The target is a bacterial NIPSNAP domain-containing protein, or possibly one domain of it. Its site spans helices, strands and a loop, and mixes aromatic side chains with charged ones.

Target sequence: MFSEMSVQMQSGKTRFAGKMFKRFSLPMFLLFLLSANLFAQEHYTEGNVRVVNFYRTKPGQFDNYMKYLRANFLPTQEEAKKQGLIAGYSILLNTPVDQDDWDVAVVAIYKNFGNALDYNQADEDKMKKIQESHYKTSDEQKLDEMTSKRFDMRTYIGTKYLREVTLKPLK

Starting design, a 66-residue minibinder with three helices: MNLDHLLRRASDRERRVIQRAVRAMARFQAEADADDGDDDDDDDDDERLRKYQLRRAMQRLRALQT

Co-folded model of the target and the binder:
């Protein structure tokens, strides 16, 4: 018994330092878990994350932009949803309050911030293949030319990352 | 990457989105090219930050394509 303890303590600085480090890391994990519970919001639960892109259509271009979204955004986002790259998507319309305000918003819906914001090469490759299949080309210049046409229909206003929350029921 | 025609048409905000995305991609590629190195420091946290910045930049660039 004592020699087994001695062997562990004497069998190497890796064991001793490793045990101290590993035991330090284990309490750190437990403190992390407890801290997460202490920070849980008592009034609401967190739901999906929405990445919302806001645009302002140029004069006379609203119908052209909606036609473009129907032809290109809809089928690619349906396929992305089927492949699990997004949880959903939607389009929102707004009556702008001034010339700097948006009139079309395009929403990608994710289950959490990790899915929305963490880089994942496999997911990027899948999305690229969806786009190439839809446009029937992998030619970068042709794809860039299509992007240039979008600048003729609308101006990018901004992007917001929103977390949906649900208020907890009253007791 | 053939971005000149986009930059000529882009608003100031759209141009900044493109420029930030180009810088984020260039930094990510330069780190991949220079990484023989290895694990000398706490690269995991730095790599996570660079990946996060790359993902955000790509999402905004994709917004310009939507």
């Amino acid at each position: 018994m004592f020699s087994e303890m001695s062997v562990q303590m004497q069998s190497g600085k890796t064991r001793f330092a490793g045990k101290m480090f590993k035991r330090f890391s284990l309490p750190m994990f437990l403190l992390f878990l407890l801290s997460a519970n202490l920070f849980a919001q008592e009034h609401y639960t967190e739901g999906n994350v929405r990445v919302v892109n806001f645009y302002r259509t140029k004069p006379g271009q609203f119908d052209n932009y909606m036609k473009y979204l129907r032809a290109n955004f809809l089928p690619t986002q349906e396929e992305a949803k089927k492949q699990g790259l997004i949880a959903g998507y939607s389009i929102l319309l707004n009556t702008p309050v001034d010339q700097d305000d948006w009139d079309v918003a395009v929403v990608a819906i994710y289950k959490n911030f990790g899915n929305a914001l963490d880089y994942n090469q496999a997911d990027e490759d899948k999305m690229k293949k969806i786009q190439e299949s839809h446009y029937k080309t992998s030619d970068e210049q042709k794809l860039d030319e299509m992007t240039s046409k979008r600048f003729d229909m609308r101006t990018y206003i901004g992007t917001k990352y929103l977390r949906e929350v649900t208020l907890k029921p009253l007791k | 990457m053939n971005l000149d025609h986009l930059l000529r048409r882009a608003s100031d905000r759209e141009r900044r989105v493109i420029q930030r995305a180009v810088r984020a991609m260039a930094r990510f590629q330069a780190e991949a090219d220079a990484d023989d190195g290895d694990d000398d420091d706490d690269d995991d946290d730095d790599e996570r930050l660079r990946k996060y910045q790359l993902r955000r930049a790509m999402q905004r660039l994709r917004a310009l394509q939507t």

The binder's first helix lies along target Asp144 to Asp152, its second meets target Tyr156, and its third runs from target Tyr119 toward Arg154. All structures here are computed, and every effect on binding comes from a calculated score rather than a measurement. Each trial alters the baseline, the best design so far.

## Trial 1

Glycine in place of Lys51 and arginine in place of Leu64 are predicted to weaken binding. The original third-helix residues touch target Tyr119 and target Phe151 and Tyr156, respectively. The variant cannot be placed reliably, but glycine may loosen the helix, and arginine may bring an unwelcome charge to an aromatic patch.

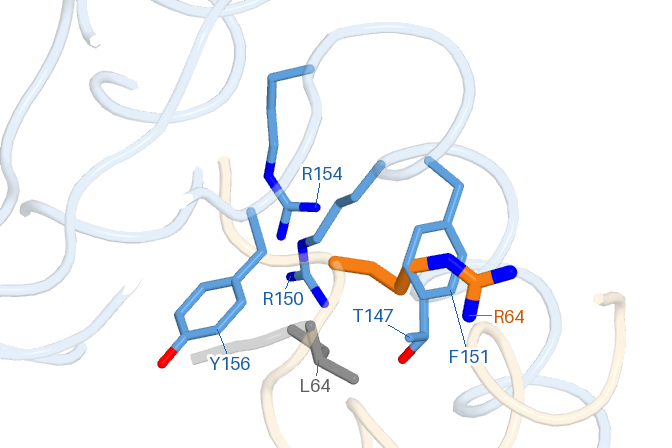
Arginine (orange) in place of Leu64 (gray), overlaid on the baseline pose, with target residues including Phe151, Arg154 and Tyr156 in blue. These views use one predicted model apiece and draw its polar contacts as dashes; the text follows the consensus of the predictions, so the two can differ.

## Trial 2

With arginine in place of Gln59, predicted binding is essentially unchanged, and the baseline stays. This third-helix glutamine hydrogen-bonds to target Tyr161 and the Ala116 backbone. Arginine might donate similar bonds, but its placement is uncertain.

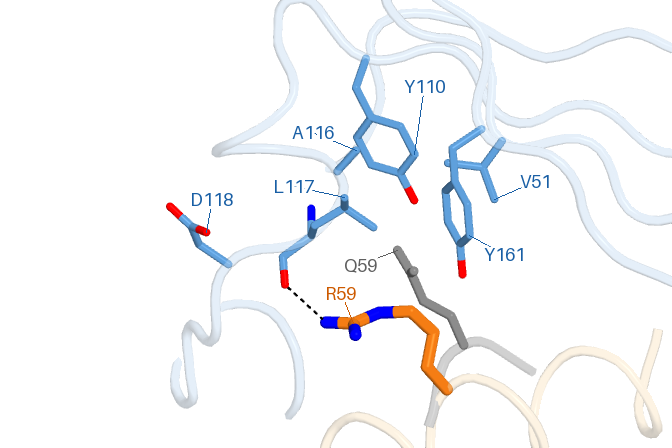
Arginine in place of Gln59, with target Val51, Tyr110, Ala116 and Tyr161.

## Trial 3

Lysine in place of Asn2 and histidine in place of Gln59 are predicted to stabilize the complex greatly, and both enter the baseline. Binder position 2 only grazes the target before and after. His59 keeps the bond to target Ala116 and lays its ring against Val51, Tyr110 and Tyr161. That packing is a plausible source of the gain, although the changes are not separated.

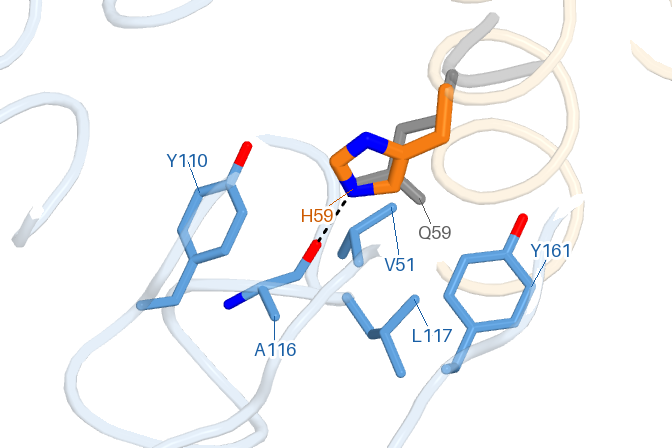
Histidine in place of Gln59, with target Val51, Tyr110, Ala116 and Tyr161.

## Trial 4

Tyrosine in place of Glu14 and methionine in place of Leu64 give a design far inferior by the score. Binder Glu14, in the second helix, touches target Phe151 and hydrogen-bonds to the Tyr156 backbone, and both original residues rest against that tyrosine. No dependable pose emerges, and either replacement could disturb this shared patch.

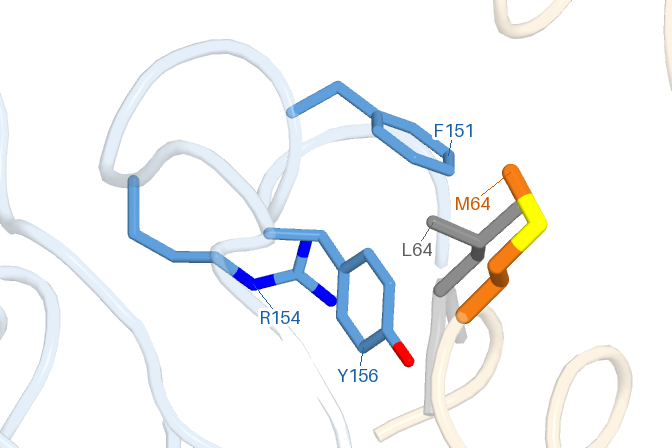
Methionine in place of Leu64, with target Phe151, Arg154 and Tyr156.

## Trial 5

With threonine in place of Leu54 and serine in place of Arg56, predicted binding is sharply reduced. The leucine lies against target Tyr119 and the arginine against Tyr161. The new contacts are unresolved, but both replacements are smaller and less favorable to a helix.

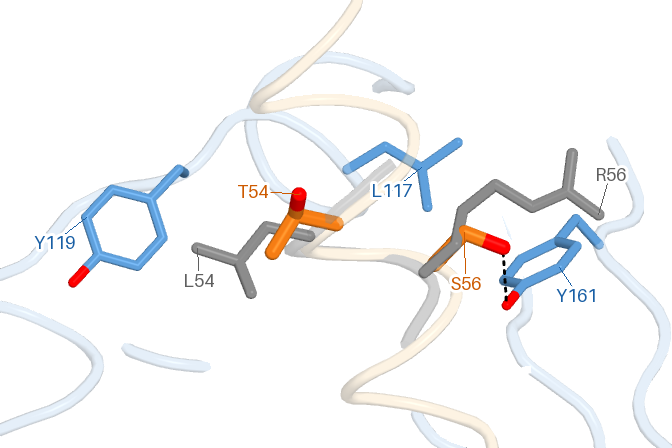
Serine in place of Arg56 and threonine in place of Leu54, with target Leu117, Tyr119 and Tyr161.

## Trial 6

Phenylalanine in place of Leu54 and tyrosine in place of His59 are predicted to destabilize the complex severely. The larger rings may crowd target Tyr119 or the group of Val51, Tyr110 and Tyr161, though there is no trustworthy pose to confirm this.

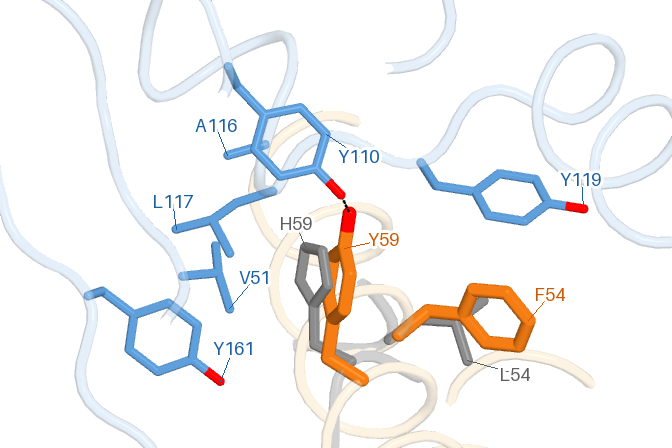
Tyrosine in place of His59 and phenylalanine in place of Leu54, with target Val51, Tyr110, Tyr119 and Tyr161.

## Trial 7

The design with lysine in place of Arg9 and tyrosine in place of Phe28 is predicted to bind better and becomes the baseline. Binder Lys9 preserves the first helix's contact with target Phe151 and salt bridge to Asp152, and adds packing against that aspartate. In the second helix, Tyr28 brushes target Tyr119, whereas phenylalanine has no steady partner. Either change may contribute.

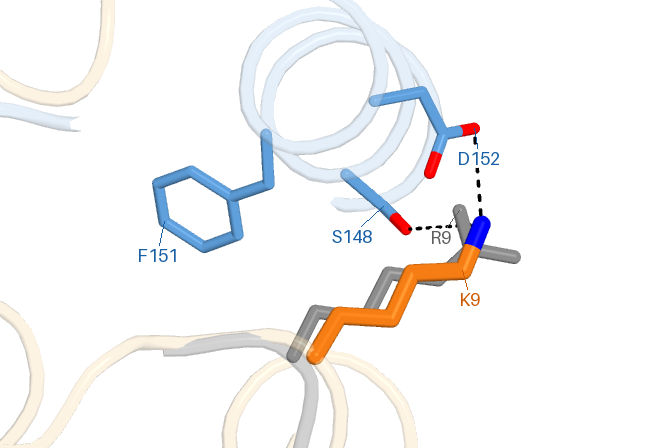
Lysine in place of Arg9, with target Ser148, Phe151 and Asp152.

## Trial 8

Tyrosine in place of Leu6 and serine in place of Arg62 are predicted to weaken binding greatly. The leucine nestles against target Thr147, Ser148 and Phe151, and the arginine pairs with target Glu124. The variant's pose is uncertain, but serine cannot form that salt bridge, and tyrosine may be too bulky.

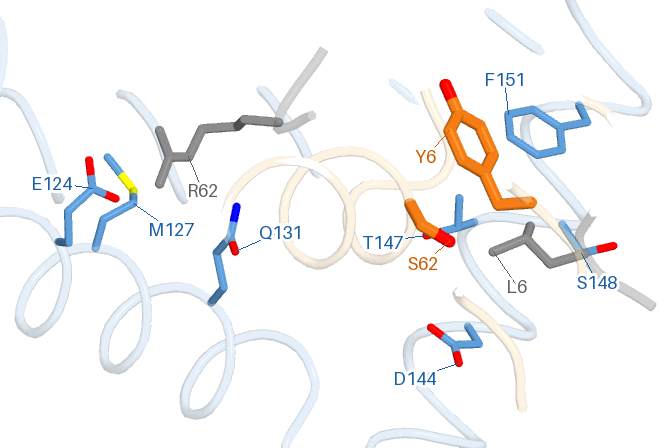
Tyrosine in place of Leu6 and serine in place of Arg62, overlaid on the baseline pose, with target Glu124, Met127, Thr147 and Phe151.

## Trial 9

Leucine in place of His59 leaves the design about level by the score, so histidine stays. The binder shifts, and of histidine's target partners leucine retains only Val51. Binder Tyr52 and Arg55 also lose contacts. These losses do not explain the even outcome, which suggests that a ring is not essential here.

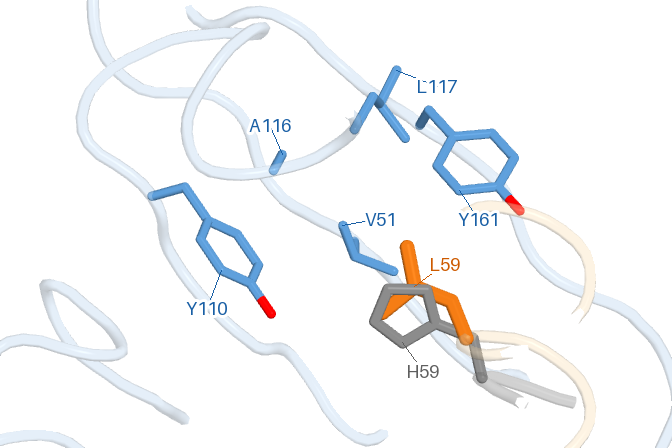
Leucine in place of His59, with target Val51, Tyr110, Ala116 and Tyr161.

## Trial 10

Methionine in place of Leu6 is predicted to strengthen binding and is carried forward. It keeps the contacts with target Ser148 and Phe151, while the backbones of binder Asp4, His5 and Met6 gain hydrogen bonds to target Asp144. A flexible, unbranched side chain may let the start of the helix settle against this aspartate.

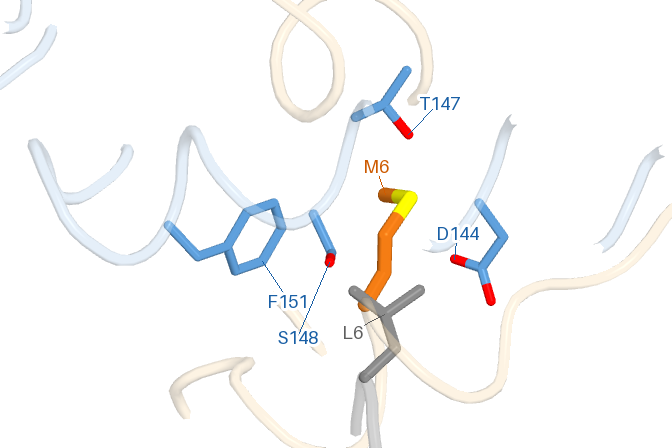
Methionine in place of Leu6, with target Asp144, Thr147, Ser148 and Phe151.

## Trial 11

With arginine in place of His5, the design is predicted to bind far worse. Histidine rests against target Asp144 and Glu145. Arginine forms a salt bridge with Asp144, but the binder moves, its positions 4 and 5 lose their backbone bonds to that residue, and Lys2 leaves target Glu140 and Gln141. The charge pair apparently cannot compensate.

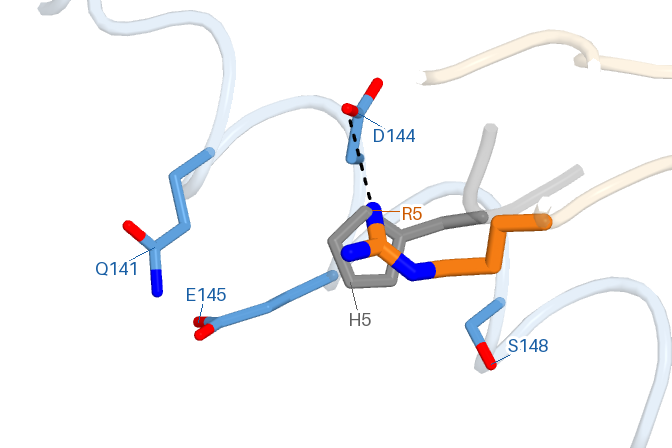
Arginine in place of His5, with target Gln141, Asp144, Glu145 and Ser148.

## Trial 12

Tyrosine in place of Met6 is far inferior by the score. It still reaches target Ser148 and Phe151 and adds a hydrogen bond to Thr147, but the binder is displaced, and its positions 4 to 6 lose their backbone bonds to target Asp144. The rigid ring probably unseats the helix.

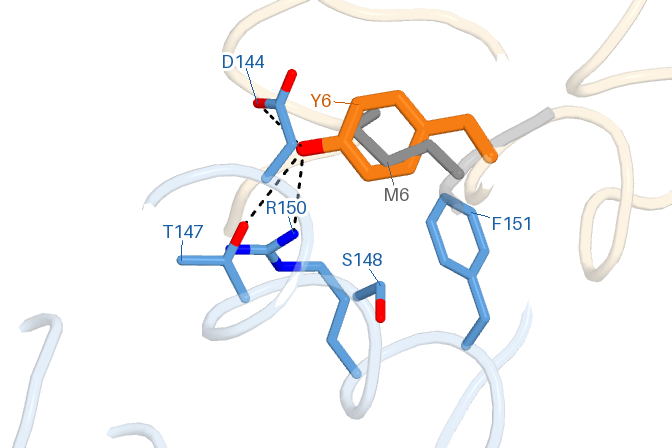
Tyrosine in place of Met6, with target Asp144, Thr147, Ser148 and Phe151.

## Trial 13

Glutamate in place of Arg56 leaves predicted binding about the same and is not adopted. Both residues touch target Tyr161 and bond to it through their backbone, and binder Arg60 gains a hydrogen bond to target Tyr156. Charge at position 56 therefore seems to matter little.

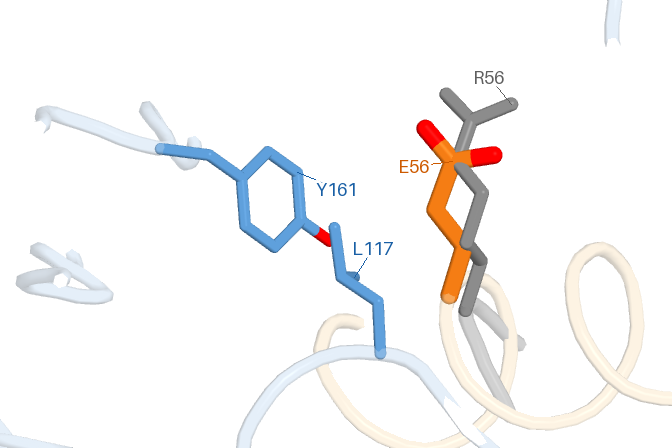
Glutamate in place of Arg56, with target Leu117 and Tyr161.

## Trial 14

With tyrosine in place of Leu3 and asparagine in place of Ser11, predicted binding is improved, and both loop changes are kept. Binder position 3 skims target Asp144 either way, and Asn11 newly grazes target Thr155. Elsewhere, binder Met58 gains contacts with target Tyr119 and Glu124, while Lys2 loses one with target Gln141. The benefit may be indirect, as the local contacts hardly explain it.

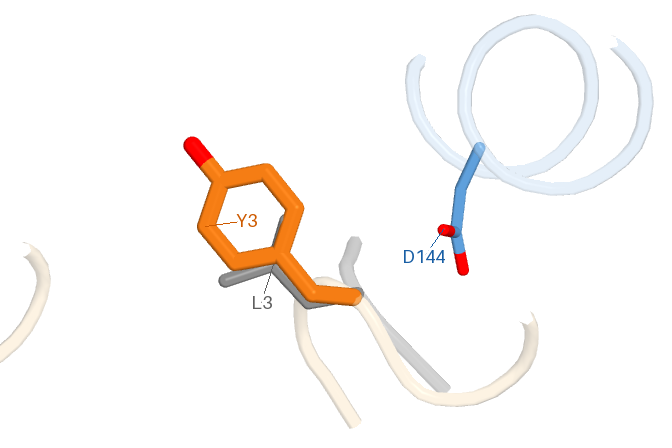
Tyrosine in place of Leu3, with target Asp144.

## Trial 15

Serine in place of Gln65 and tryptophan in place of Thr66 are predicted to destabilize the complex. Serine gives up glutamine's contact with target Thr147. The terminal tryptophan keeps target Phe73 and Val106 and also reaches Tyr55, Tyr68, Leu69 and Asn72. However, the binder repositions, and its Val17, Tyr28 and Tyr52 part from target Tyr156, Tyr119 and Leu117, respectively. These losses may outweigh the added packing.

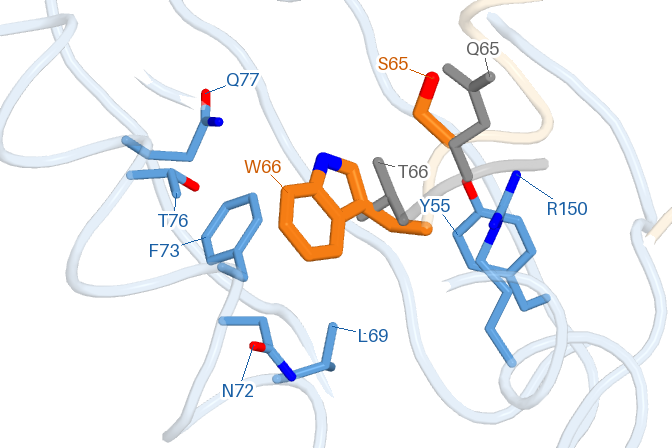
Tryptophan in place of Thr66 and serine in place of Gln65, with target Tyr55, Leu69, Phe73 and Arg150.

## Trial 16

Methionine in place of Ala10 and arginine in place of Ala63 greatly reduce predicted binding. Binder Ala10, in a loop, has only glancing contact with target Phe151, whereas Ala63 sits against target Asn53 and Tyr156 with its backbone bonded to Tyr55 and Arg154. The variant has no reliable placement, and a long side chain may lack room at either position.

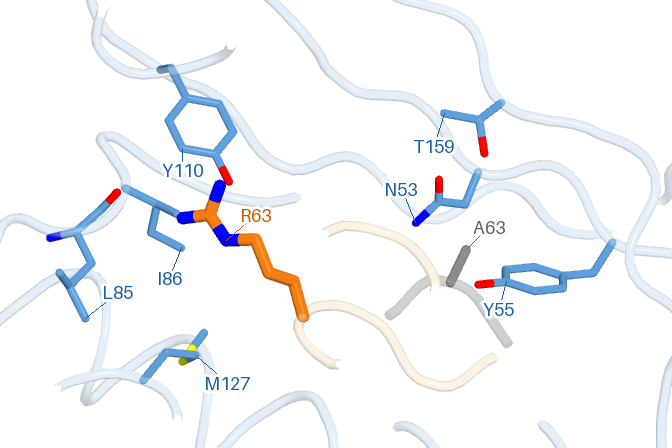
Arginine in place of Ala63, overlaid on the baseline pose, with target Asn53, Tyr55, Tyr110 and Met127.

## The resulting design

The best design is that of trial 14, far superior to the start by the score and with a confidently predicted interface. It carries Lys2, Tyr3, Met6, Lys9, Asn11, Tyr28 and His59.

Final sequence: MKYDHMLRKANDRERRVIQRAVRAMARYQAEADADDGDDDDDDDDDERLRKYQLRRAMHRLRALQT

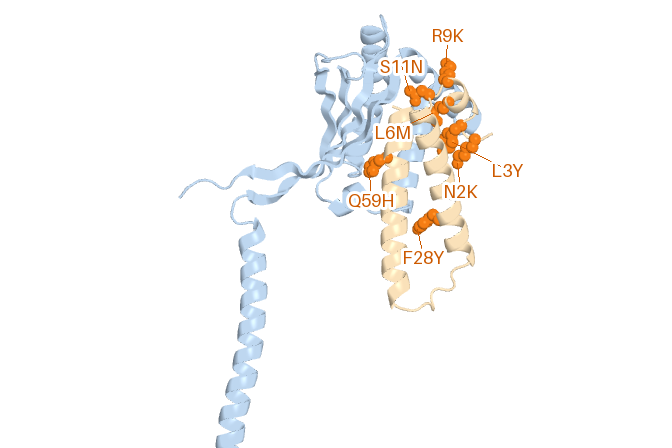
The final complex, with the target pale blue, the binder pale orange and side chains that differ from the start as orange spheres.

The predictions favor a first helix whose backbone bonds to target Asp144, with histidine at binder position 5, flexible methionine at 6 against target Phe151, and a positive side chain at 9 facing target Asp152. At binder position 59, histidine or leucine serves beside target Val51, while 56 accepts either charge.

The favored design also retains Leu54 against target Tyr119, and Glu14, small Ala63 and Leu64 around target Tyr156, although these are varied only in paired changes. Binder Arg55, never varied, ties target Asn115 and Ala116 to the third helix and pairs with Glu124.

The predictions disfavor arginine at binder position 5 and tyrosine at 6 and, less certainly, arginine at 63 or 64 and tryptophan at 66. They generally favor keeping the helices seated over adding a large side chain that gains local contacts but displaces the binder.